Biochemist: The target is an L7Ae family ribosomal protein from Bacillota: MLQSLKEANKVVGTKQVKRAIMHDEAKQLLIAKDAEPRIVHELVALCDERLIEVVYMDTMKELGKACGIEVSAASAAILK

The starting antibody Fv, numbered sequentially along each chain, is: VH: QVQLQESGPGLVKPSQTLSLTCSFSGFSLDTTNVAVGWIRQPSGKGLEWLAYILQADITFYNPSLKSRLTISKDTSKNQVSLKITSVTAADTAVYFCARRYKLRFDYWGQGTLVTVSS VL: DIQMTQSTSSLSASVGDRVTITCRASQRIKNRLAWYQQKPGKAVKLLIYYASNLESGVPSRFSGSGSGTDYTLTISSLQQEDFATYFCQQITKLIATFGQGTKLEIK

Modelled complex:
Amino acid sequence: MLQSLKEANKVVGTKQVKRAIMHDEAKQLLIAKDAEPRIVHELVALCDERLIEVVYMDTMKELGKACGIEVSAASAAILK
Amino acid sequence: QVQLQESGPGLVKPSQTLSLTCSFSGFSLDTTNVAVGWIRQPSGKGLEWLAYILQADITFYNPSLKSRLTISKDTSKNQVSLKITSVTAADTAVYFCARRYKLRFDYWGQGTLVTVSS
Amino acid sequence: DIQMTQSTSSLSASVGDRVTITCRASQRIKNRLAWYQQKPGKAVKLLIYYASNLESGVPSRFSGSGSGTDYTLTISSLQQEDFATYFCQQITKLIATFGQGTKLEIK
Repeated sequence: MLQSLKEANKVVGTKQVKRAIMHDEAKQLLIAKDAEPRIVHELVALCDERLIEVVYMDTMKELGKACGIEVSAASAAILK
Repeated sequence: QVQLQESGPGLVKPSQTLSLTCSFSGFSLDTTNVAVGWIRQPSGKGLEWLAYILQADITFYNPSLKSRLTISKDTSKNQVSLKITSVTAADTAVYFCARRYKLRFDYWGQGTLVTVSS
Repeated sequence: DIQMTQSTSSLSASVGDRVTITCRASQRIKNRLAWYQQKPGKAVKLLIYYASNLESGVPSRFSGSGSGTDYTLTISSLQQEDFATYFCQQITKLIATFGQGTKLEIK
């Protein structure tokens, strides 16, 4: 999972992730459990409606590290 | 063999907190697109969705009731709990727990009656 | 919130009849609609999901149709065991709402 994510065709960050979901470009959402609840609820709702798989990471720090960036990330999307 | 069973207090006095427990078996809440939720039905009336909880303790609430509702889970016991604060006679209903798979409630418990009476 | 309206609260029909039950949403719901059967003393049973998909184990005499705001549940040949109350339900943005129910009574 984590090793695959660094190499994956992806977008990182809530704005880009939401755009990808809305444009039917995302096949999987990764979301941090400790992200702002409003962000989590919005993105999970969009994915559930579109039957996009959701994978939960424990923390934003863990997700950021998994994406190969030096900052925390609330969400990432694996693209089609 | 998906099964869900509600348990509750039967009778609650006005202004108190109503606590309900759903015990389930035959599936895991740590599954994508699976949730456990609560739906209620006042006598002779329709169904009203209250809340559901997904994996990772992600929760969703009926917006009209959100301030009074708390849903939680105990994964080690395969249980989901609902609390409703400040109850009135309007909260008298049969309470169901159900598994939500994607956009439908595919398995339901038998329901438990809760009466709010002074 | 999206309101679901079942304009008919009660229907009477005979065994063998074709019955339709209607459900209207206050706005378009993109076929995110399910139908349920409720009998006294029994757990609620899912019949139809995504407006027209038959749930596994549900008799083929049940079917669903519709789009946009108007949806129907059809029982092609009513059986004795089909007297029950039927509810439609939608989920949009993970907020679920139900119709008030239609009670189907056997003459």

Structural biologist: Every structure and effect on binding here comes from a prediction model's assessment of the interface, not from measurement.

Biochemist: The first design combines VH I58Q and VL K93N. What do those residues touch, and how does it fare?

Structural biologist: VH I58 rests against target V40 and Y56, while the VL K93 backbone hydrogen-bonds to target E49. The design scores far below the start, which remains our template. No reliable binding pose emerges. Polar glutamine may suit that hydrophobic patch poorly, but either change could be responsible.

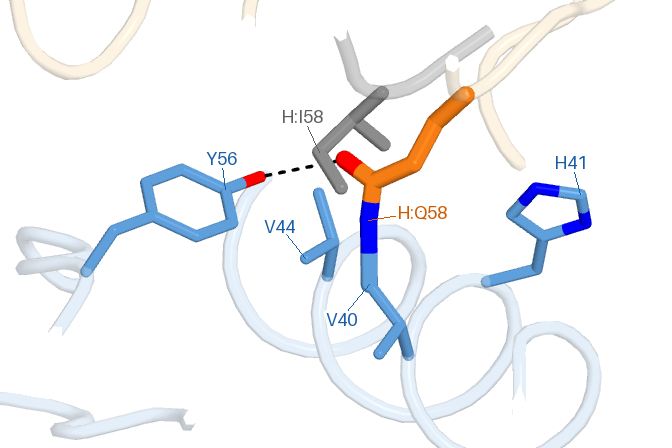
VH I58Q, with the old side chain gray, the new one orange, and target V40, H41, V44 and Y56 blue. Each close-up shows one of several predicted models, with close polar atoms joined by dashes; the text goes by what most predictions agree on, which may be fewer bonds.

Biochemist: What about VL K93P alone, at that CDR-L3 backbone contact with target E49?

Structural biologist: It underperforms the template in silico, and its placement is uncertain. Proline lacks an amide hydrogen and restricts the backbone, either of which might disturb the hydrogen bond.

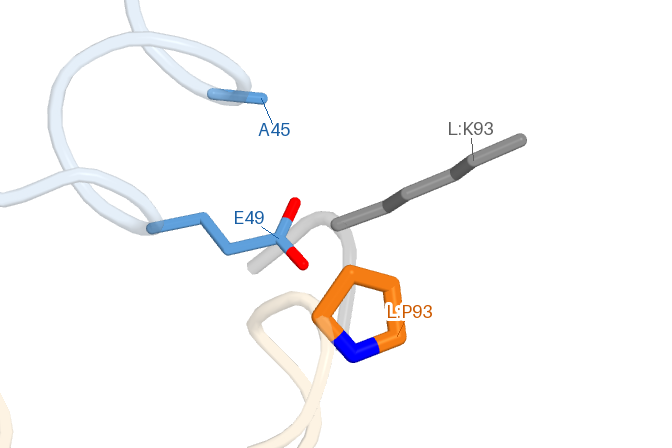
VL K93P beside target A45 and E49.

Biochemist: And VH N33D with VL R32K?

Structural biologist: VH N33 in CDR-H1 grazes target D48, and VL R32 in CDR-L1 grazes target E49. The pair scores about level with the template and is not kept. The lysine hydrogen-bonds to the target E49 backbone, but the aspartate only brushes target I52, E53 and V54, and VH T32 stops packing against target E53. Gains and losses may cancel.

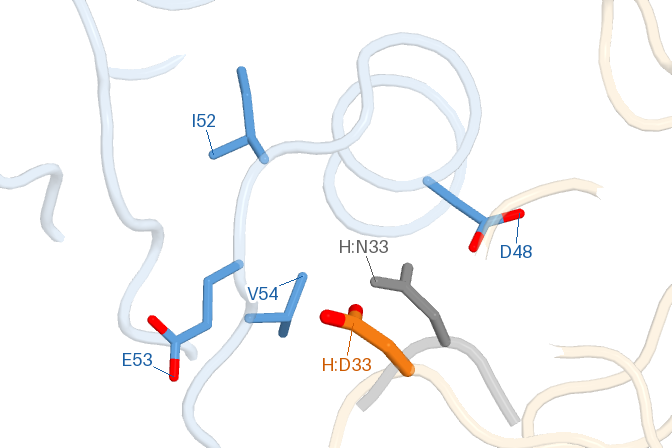
VH N33D with target D48, I52, E53 and V54.

Biochemist: What does VH T59S do in CDR-H2?

Structural biologist: VH T59 hydrogen-bonds through its backbone to target H41. Serine scores about the same, so the template keeps threonine. Only a faint contact with that histidine remains, suggesting that neither the methyl group nor this hydrogen bond contributes much.

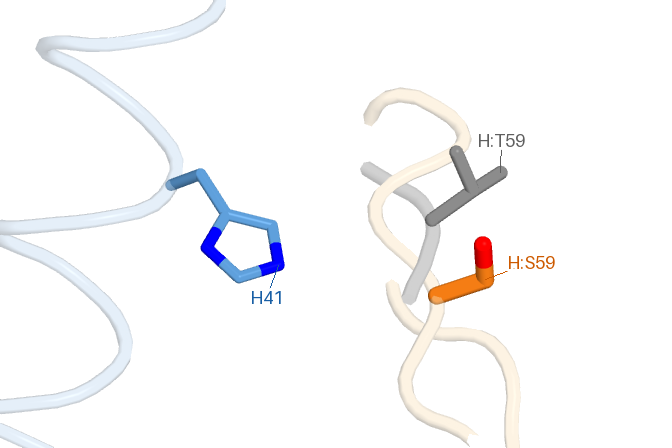
VH T59S next to target H41.

Biochemist: How about VH N33H, replacing the asparagine that skims target D48?

Structural biologist: This design scores above the template and takes its place. Histidine hydrogen-bonds to target D48 and leans on target L51, although VL Y50 loses its contact with that leucine. The ring probably helps by offering both a polar group and a broader packing surface.

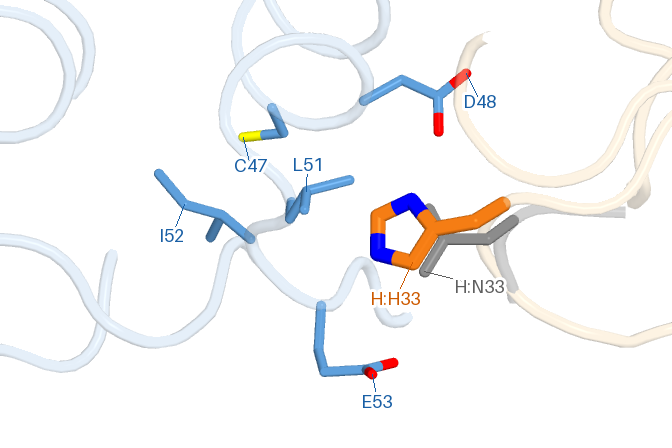
VH N33H among target C47, D48, L51, I52 and E53.

Biochemist: On that template, what happens with VH I58F and VL L94H?

Structural biologist: VH I58 meets target V40 and Y56, and VL L94 lies against target A45 and D48 on the helix. The design underperforms heavily in silico and is dropped. It has no dependable pose. Phenylalanine may be too bulky, or histidine a poor substitute for aliphatic packing.

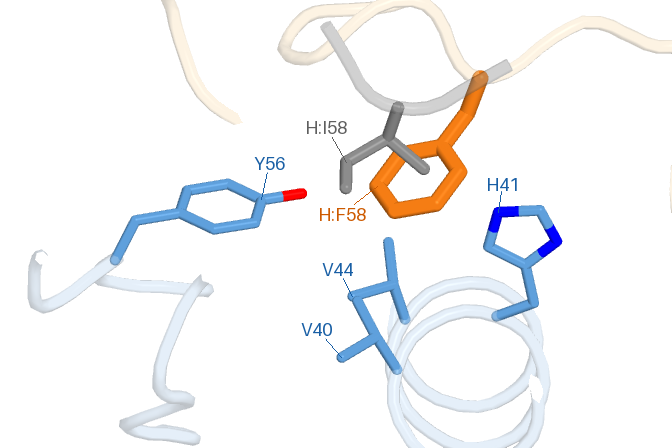
VH I58F with target V40, H41, V44 and Y56.

Biochemist: What about the CDR-H2 neighbours, VH Q55R and A56G?

Structural biologist: Both original residues touch target Y56, and VH A56 also touches target K33. Together the changes score well below the template, leaving the pose unresolved. Arginine could bring positive charge too near that lysine, while glycine removes a packing methyl and may loosen the loop.

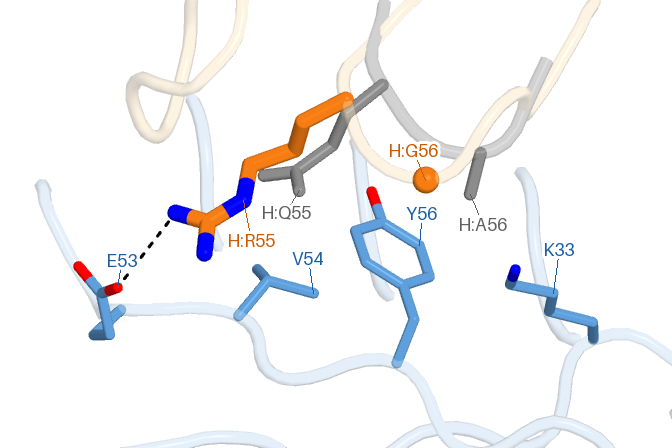
VH Q55R and A56G with target K33, E53, V54 and Y56.

Biochemist: And VH T32V together with VH I58L?

Structural biologist: VH T32 sits against target E53 and hydrogen-bonds to the target V54 backbone, while VH I58 contacts target V40 and Y56. This pair falls far below the template, with no trustworthy pose. Valine lacks threonine's hydroxyl, and leucine branches farther out than isoleucine, so either modest change might spoil a close fit.

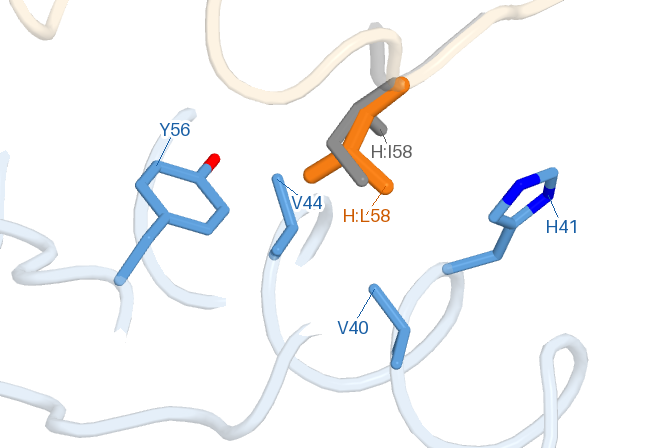
VH I58L laid onto the template's pose, with target V40, H41, V44 and Y56.

Biochemist: How do VH H33L and VH I58V fare?

Structural biologist: They replace the histidine touching target D48 and L51 and the isoleucine touching target V40 and Y56. The design outperforms the template in silico, and both changes carry forward. VH L33 gives up the hydrogen bond but still packs against target L51, while VH V58 settles against target H41 and V44.

Elsewhere, VH L103 gains contact with target L51 and VL L94 with target E49, while VL R32 loses its packing and salt bridge with that glutamate. Better hydrophobic fit is a plausible reason, though neither change can be credited alone.

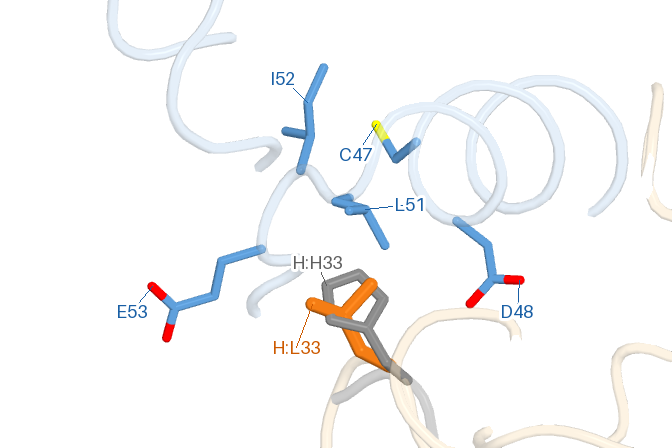
VH H33L among target C47, D48, L51, I52 and E53.

Biochemist: What follows from VH T32R plus VH F60L?

Structural biologist: VH T32 holds the target strand at E53 and V54, and VH F60 covers target H41 and A45. The result scores far below the new template. Arginine forms a salt bridge with target E53 but loses the bond to the strand's backbone, and leucine finds no stable contact. The added charge pair apparently cannot offset those losses.

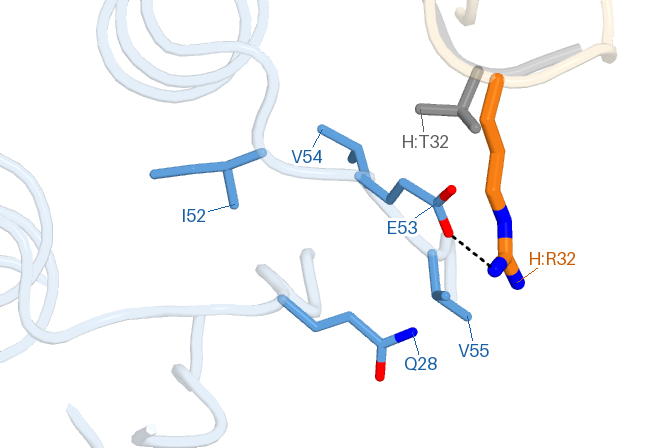
VH T32R with target Q28, I52, E53, V54 and V55.

Biochemist: And VH F60D with VH L103V?

Structural biologist: VH F60 lies over target H41 and A45, and VH L103 in CDR-H3 touches target E49 and L51. In silico, the design underperforms by a wide margin. Without a credible pose, I can only infer that losing the aromatic ring, shortening the leucine, or both removes useful packing.

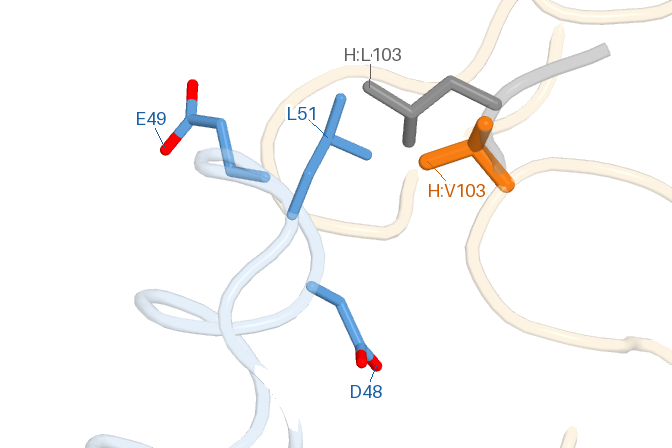
VH L103V near target D48, E49 and L51.

Biochemist: What about two arginines, VH L54R and VL L94R?

Structural biologist: Both leucines touch target D48, and VL L94 also reaches target A45 and E49. The pair scores far below the template and cannot be placed reliably. Although this patch is acidic, long charged side chains may not fit where the leucines pack.

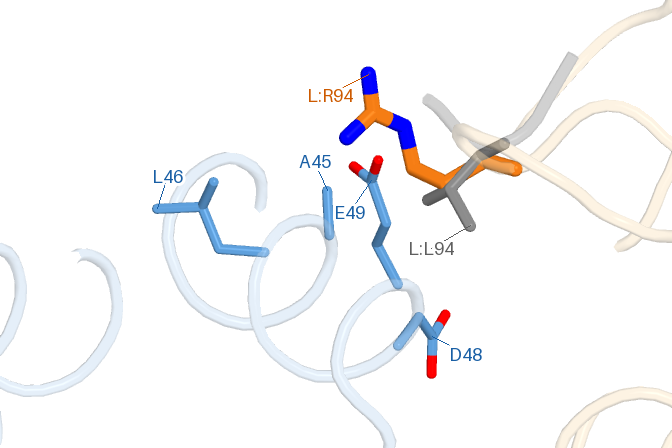
VL L94R with target A45, L46, D48 and E49.

Biochemist: Suppose VL L94R comes with VH L54N, replacing the same leucines around target D48?

Structural biologist: That also underperforms severely in silico, again without a settled pose. Suspicion falls on the shared VL arginine, but both designs also remove VH L54, so the cause remains open.

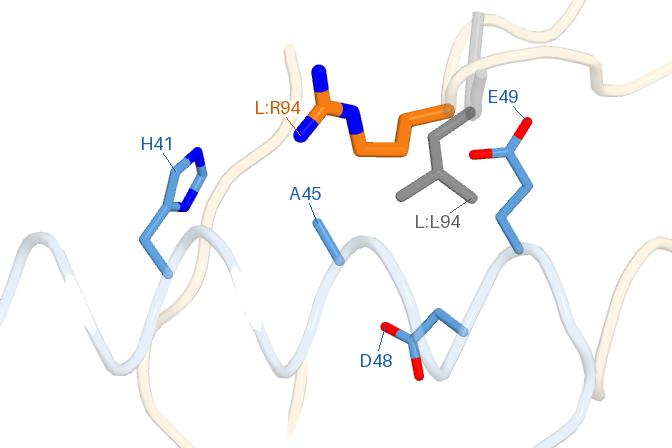
VL L94R with target H41, A45, D48 and E49.

Biochemist: How does VH Q55D with VH R100H compare?

Structural biologist: VH Q55 rests on target Y56, and VH R100 in CDR-H3 forms a salt bridge with target D48. The design lands far below the template, and its binding geometry is unclear. Histidine, shorter and mostly neutral, is unlikely to preserve the bridge, and aspartate may pack poorly against tyrosine.

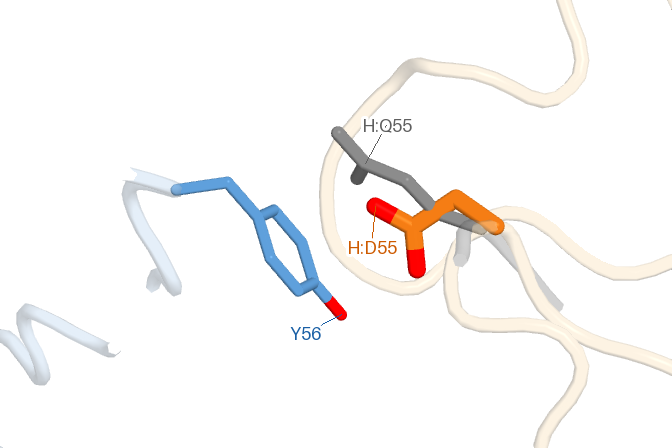
VH Q55D laid onto the template's pose, beside target Y56.

Biochemist: And VH L54H with VL R32G?

Structural biologist: VH L54 presses against target D48, whereas VL R32 now only brushes target E49 and L51. The template scores far above this design, which lacks a convincing pose. That again hints that VH L54 matters, although glycine could also unsettle CDR-L1.

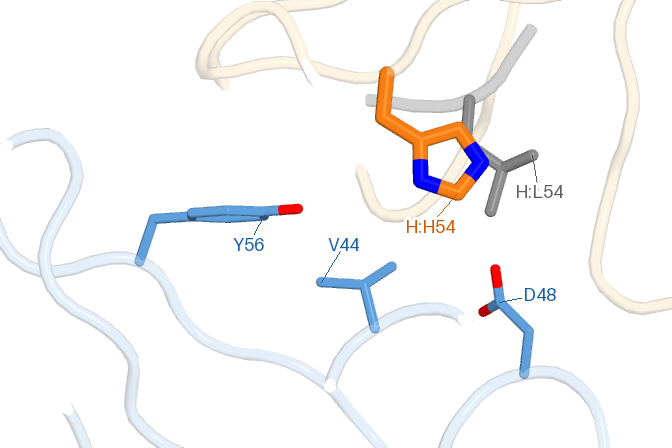
VH L54H with target V44, D48 and Y56.

Biochemist: What does VH L33I do alone, where leucine meets target L51?

Structural biologist: It underperforms sharply in silico. Isoleucine makes no lasting target contact, and VH K102 also loses target L51. VH T32 now packs against target V54 but loses its hydrogen bond there and its contact with target E53. Branching next to the backbone probably shifts CDR-H1, so hydrophobicity alone seems insufficient.

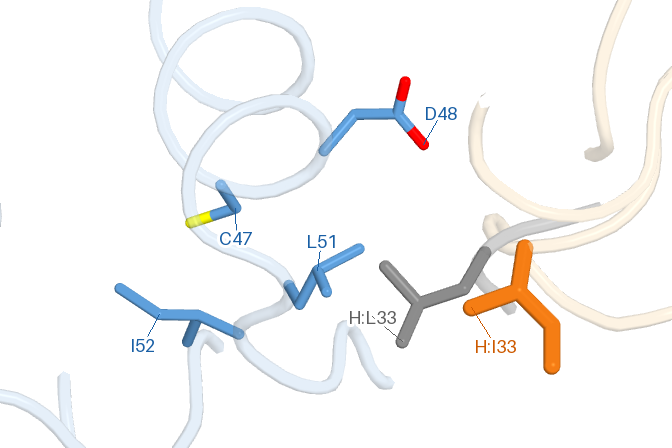
VH L33I among target C47, D48, L51 and I52.

Biochemist: What about VH L103H with VL L94M?

Structural biologist: VH L103 contacts target E49 and L51, and VL L94 contacts target A45, D48 and E49. Scoring above the template, this design replaces it. Histidine keeps the target L51 contact and hydrogen-bonds to the target D48 backbone, while methionine lies against target A45 and D48.

Neither packs against target E49, which regains its salt bridge with VL R32, and VH V58 picks up target Y56. The added polar contacts and methionine's flexibility may both help, but their contributions cannot be separated.

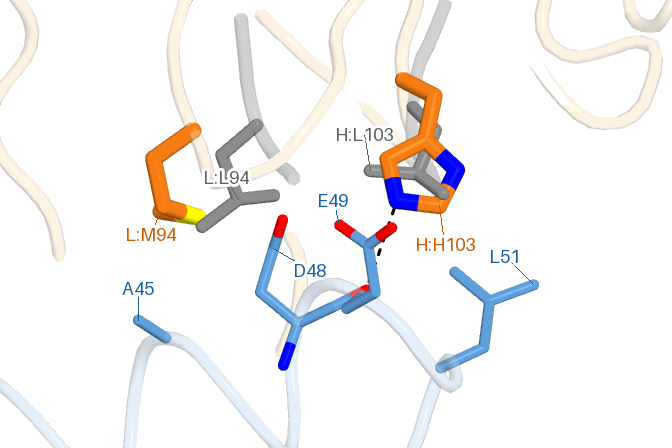
VH L103H and VL L94M with target A45, D48, E49 and L51.

Biochemist: And VH Q55Y, replacing the glutamine against target Y56?

Structural biologist: It scores far below the template and is not kept. Tyrosine packs against target K33 and Y56 and hydrogen-bonds to the lysine, while VH V58 loses target Y56. The ring may disturb neighbouring packing, but the contacts do not explain so large a drop.

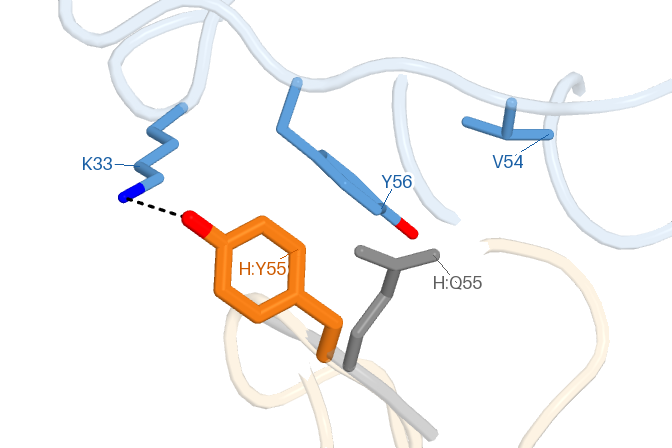
VH Q55Y with target K33, V54 and Y56.

Biochemist: Which design is best overall?

Structural biologist: The one carrying VH N33L, I58V and L103H with VL L94M. It scores far above the start, with moderate confidence in its predicted interface. Its sequence is: VH: QVQLQESGPGLVKPSQTLSLTCSFSGFSLDTTLVAVGWIRQPSGKGLEWLAYILQADVTFYNPSLKSRLTISKDTSKNQVSLKITSVTAADTAVYFCARRYKHRFDYWGQGTLVTVSS VL: DIQMTQSTSSLSASVGDRVTITCRASQRIKNRLAWYQQKPGKAVKLLIYYASNLESGVPSRFSGSGSGTDYTLTISSLQQEDFATYFCQQITKMIATFGQGTKLEIK

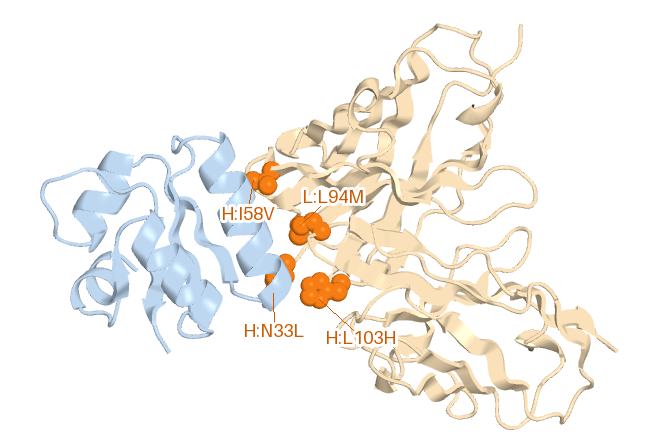
The whole final complex, with the target pale blue, the binder pale orange and side chains that differ from the start as orange spheres.

Biochemist: So what does this target want from a binder?

Structural biologist: The predictions favor close packing along its helix and around target L51, supported by well-placed polar contacts. VH L33, K102 and H103 gather around that leucine, with the histidine also bonding to the target backbone. Aromatic VH F60 and flexible, nonpolar VL M94 cover the helix near target A45, while compact VH V58, A56 and Q55 meet target Y56. VH R100 and VL R32 pair with target D48 and E49, and VH T32 hydrogen-bonds to the strand.

Single changes argue against isoleucine at VH 33, tyrosine at VH 55 and proline at VL 93, whereas serine is tolerated at VH 59. Paired changes suggest, less firmly, keeping VH T32, L54, F60 and R100, using a beta-branched aliphatic residue at VH 58, and avoiding arginine or histidine at VL 94. An extra hydrogen bond or salt bridge need not improve predicted binding when existing contacts are lost alongside it.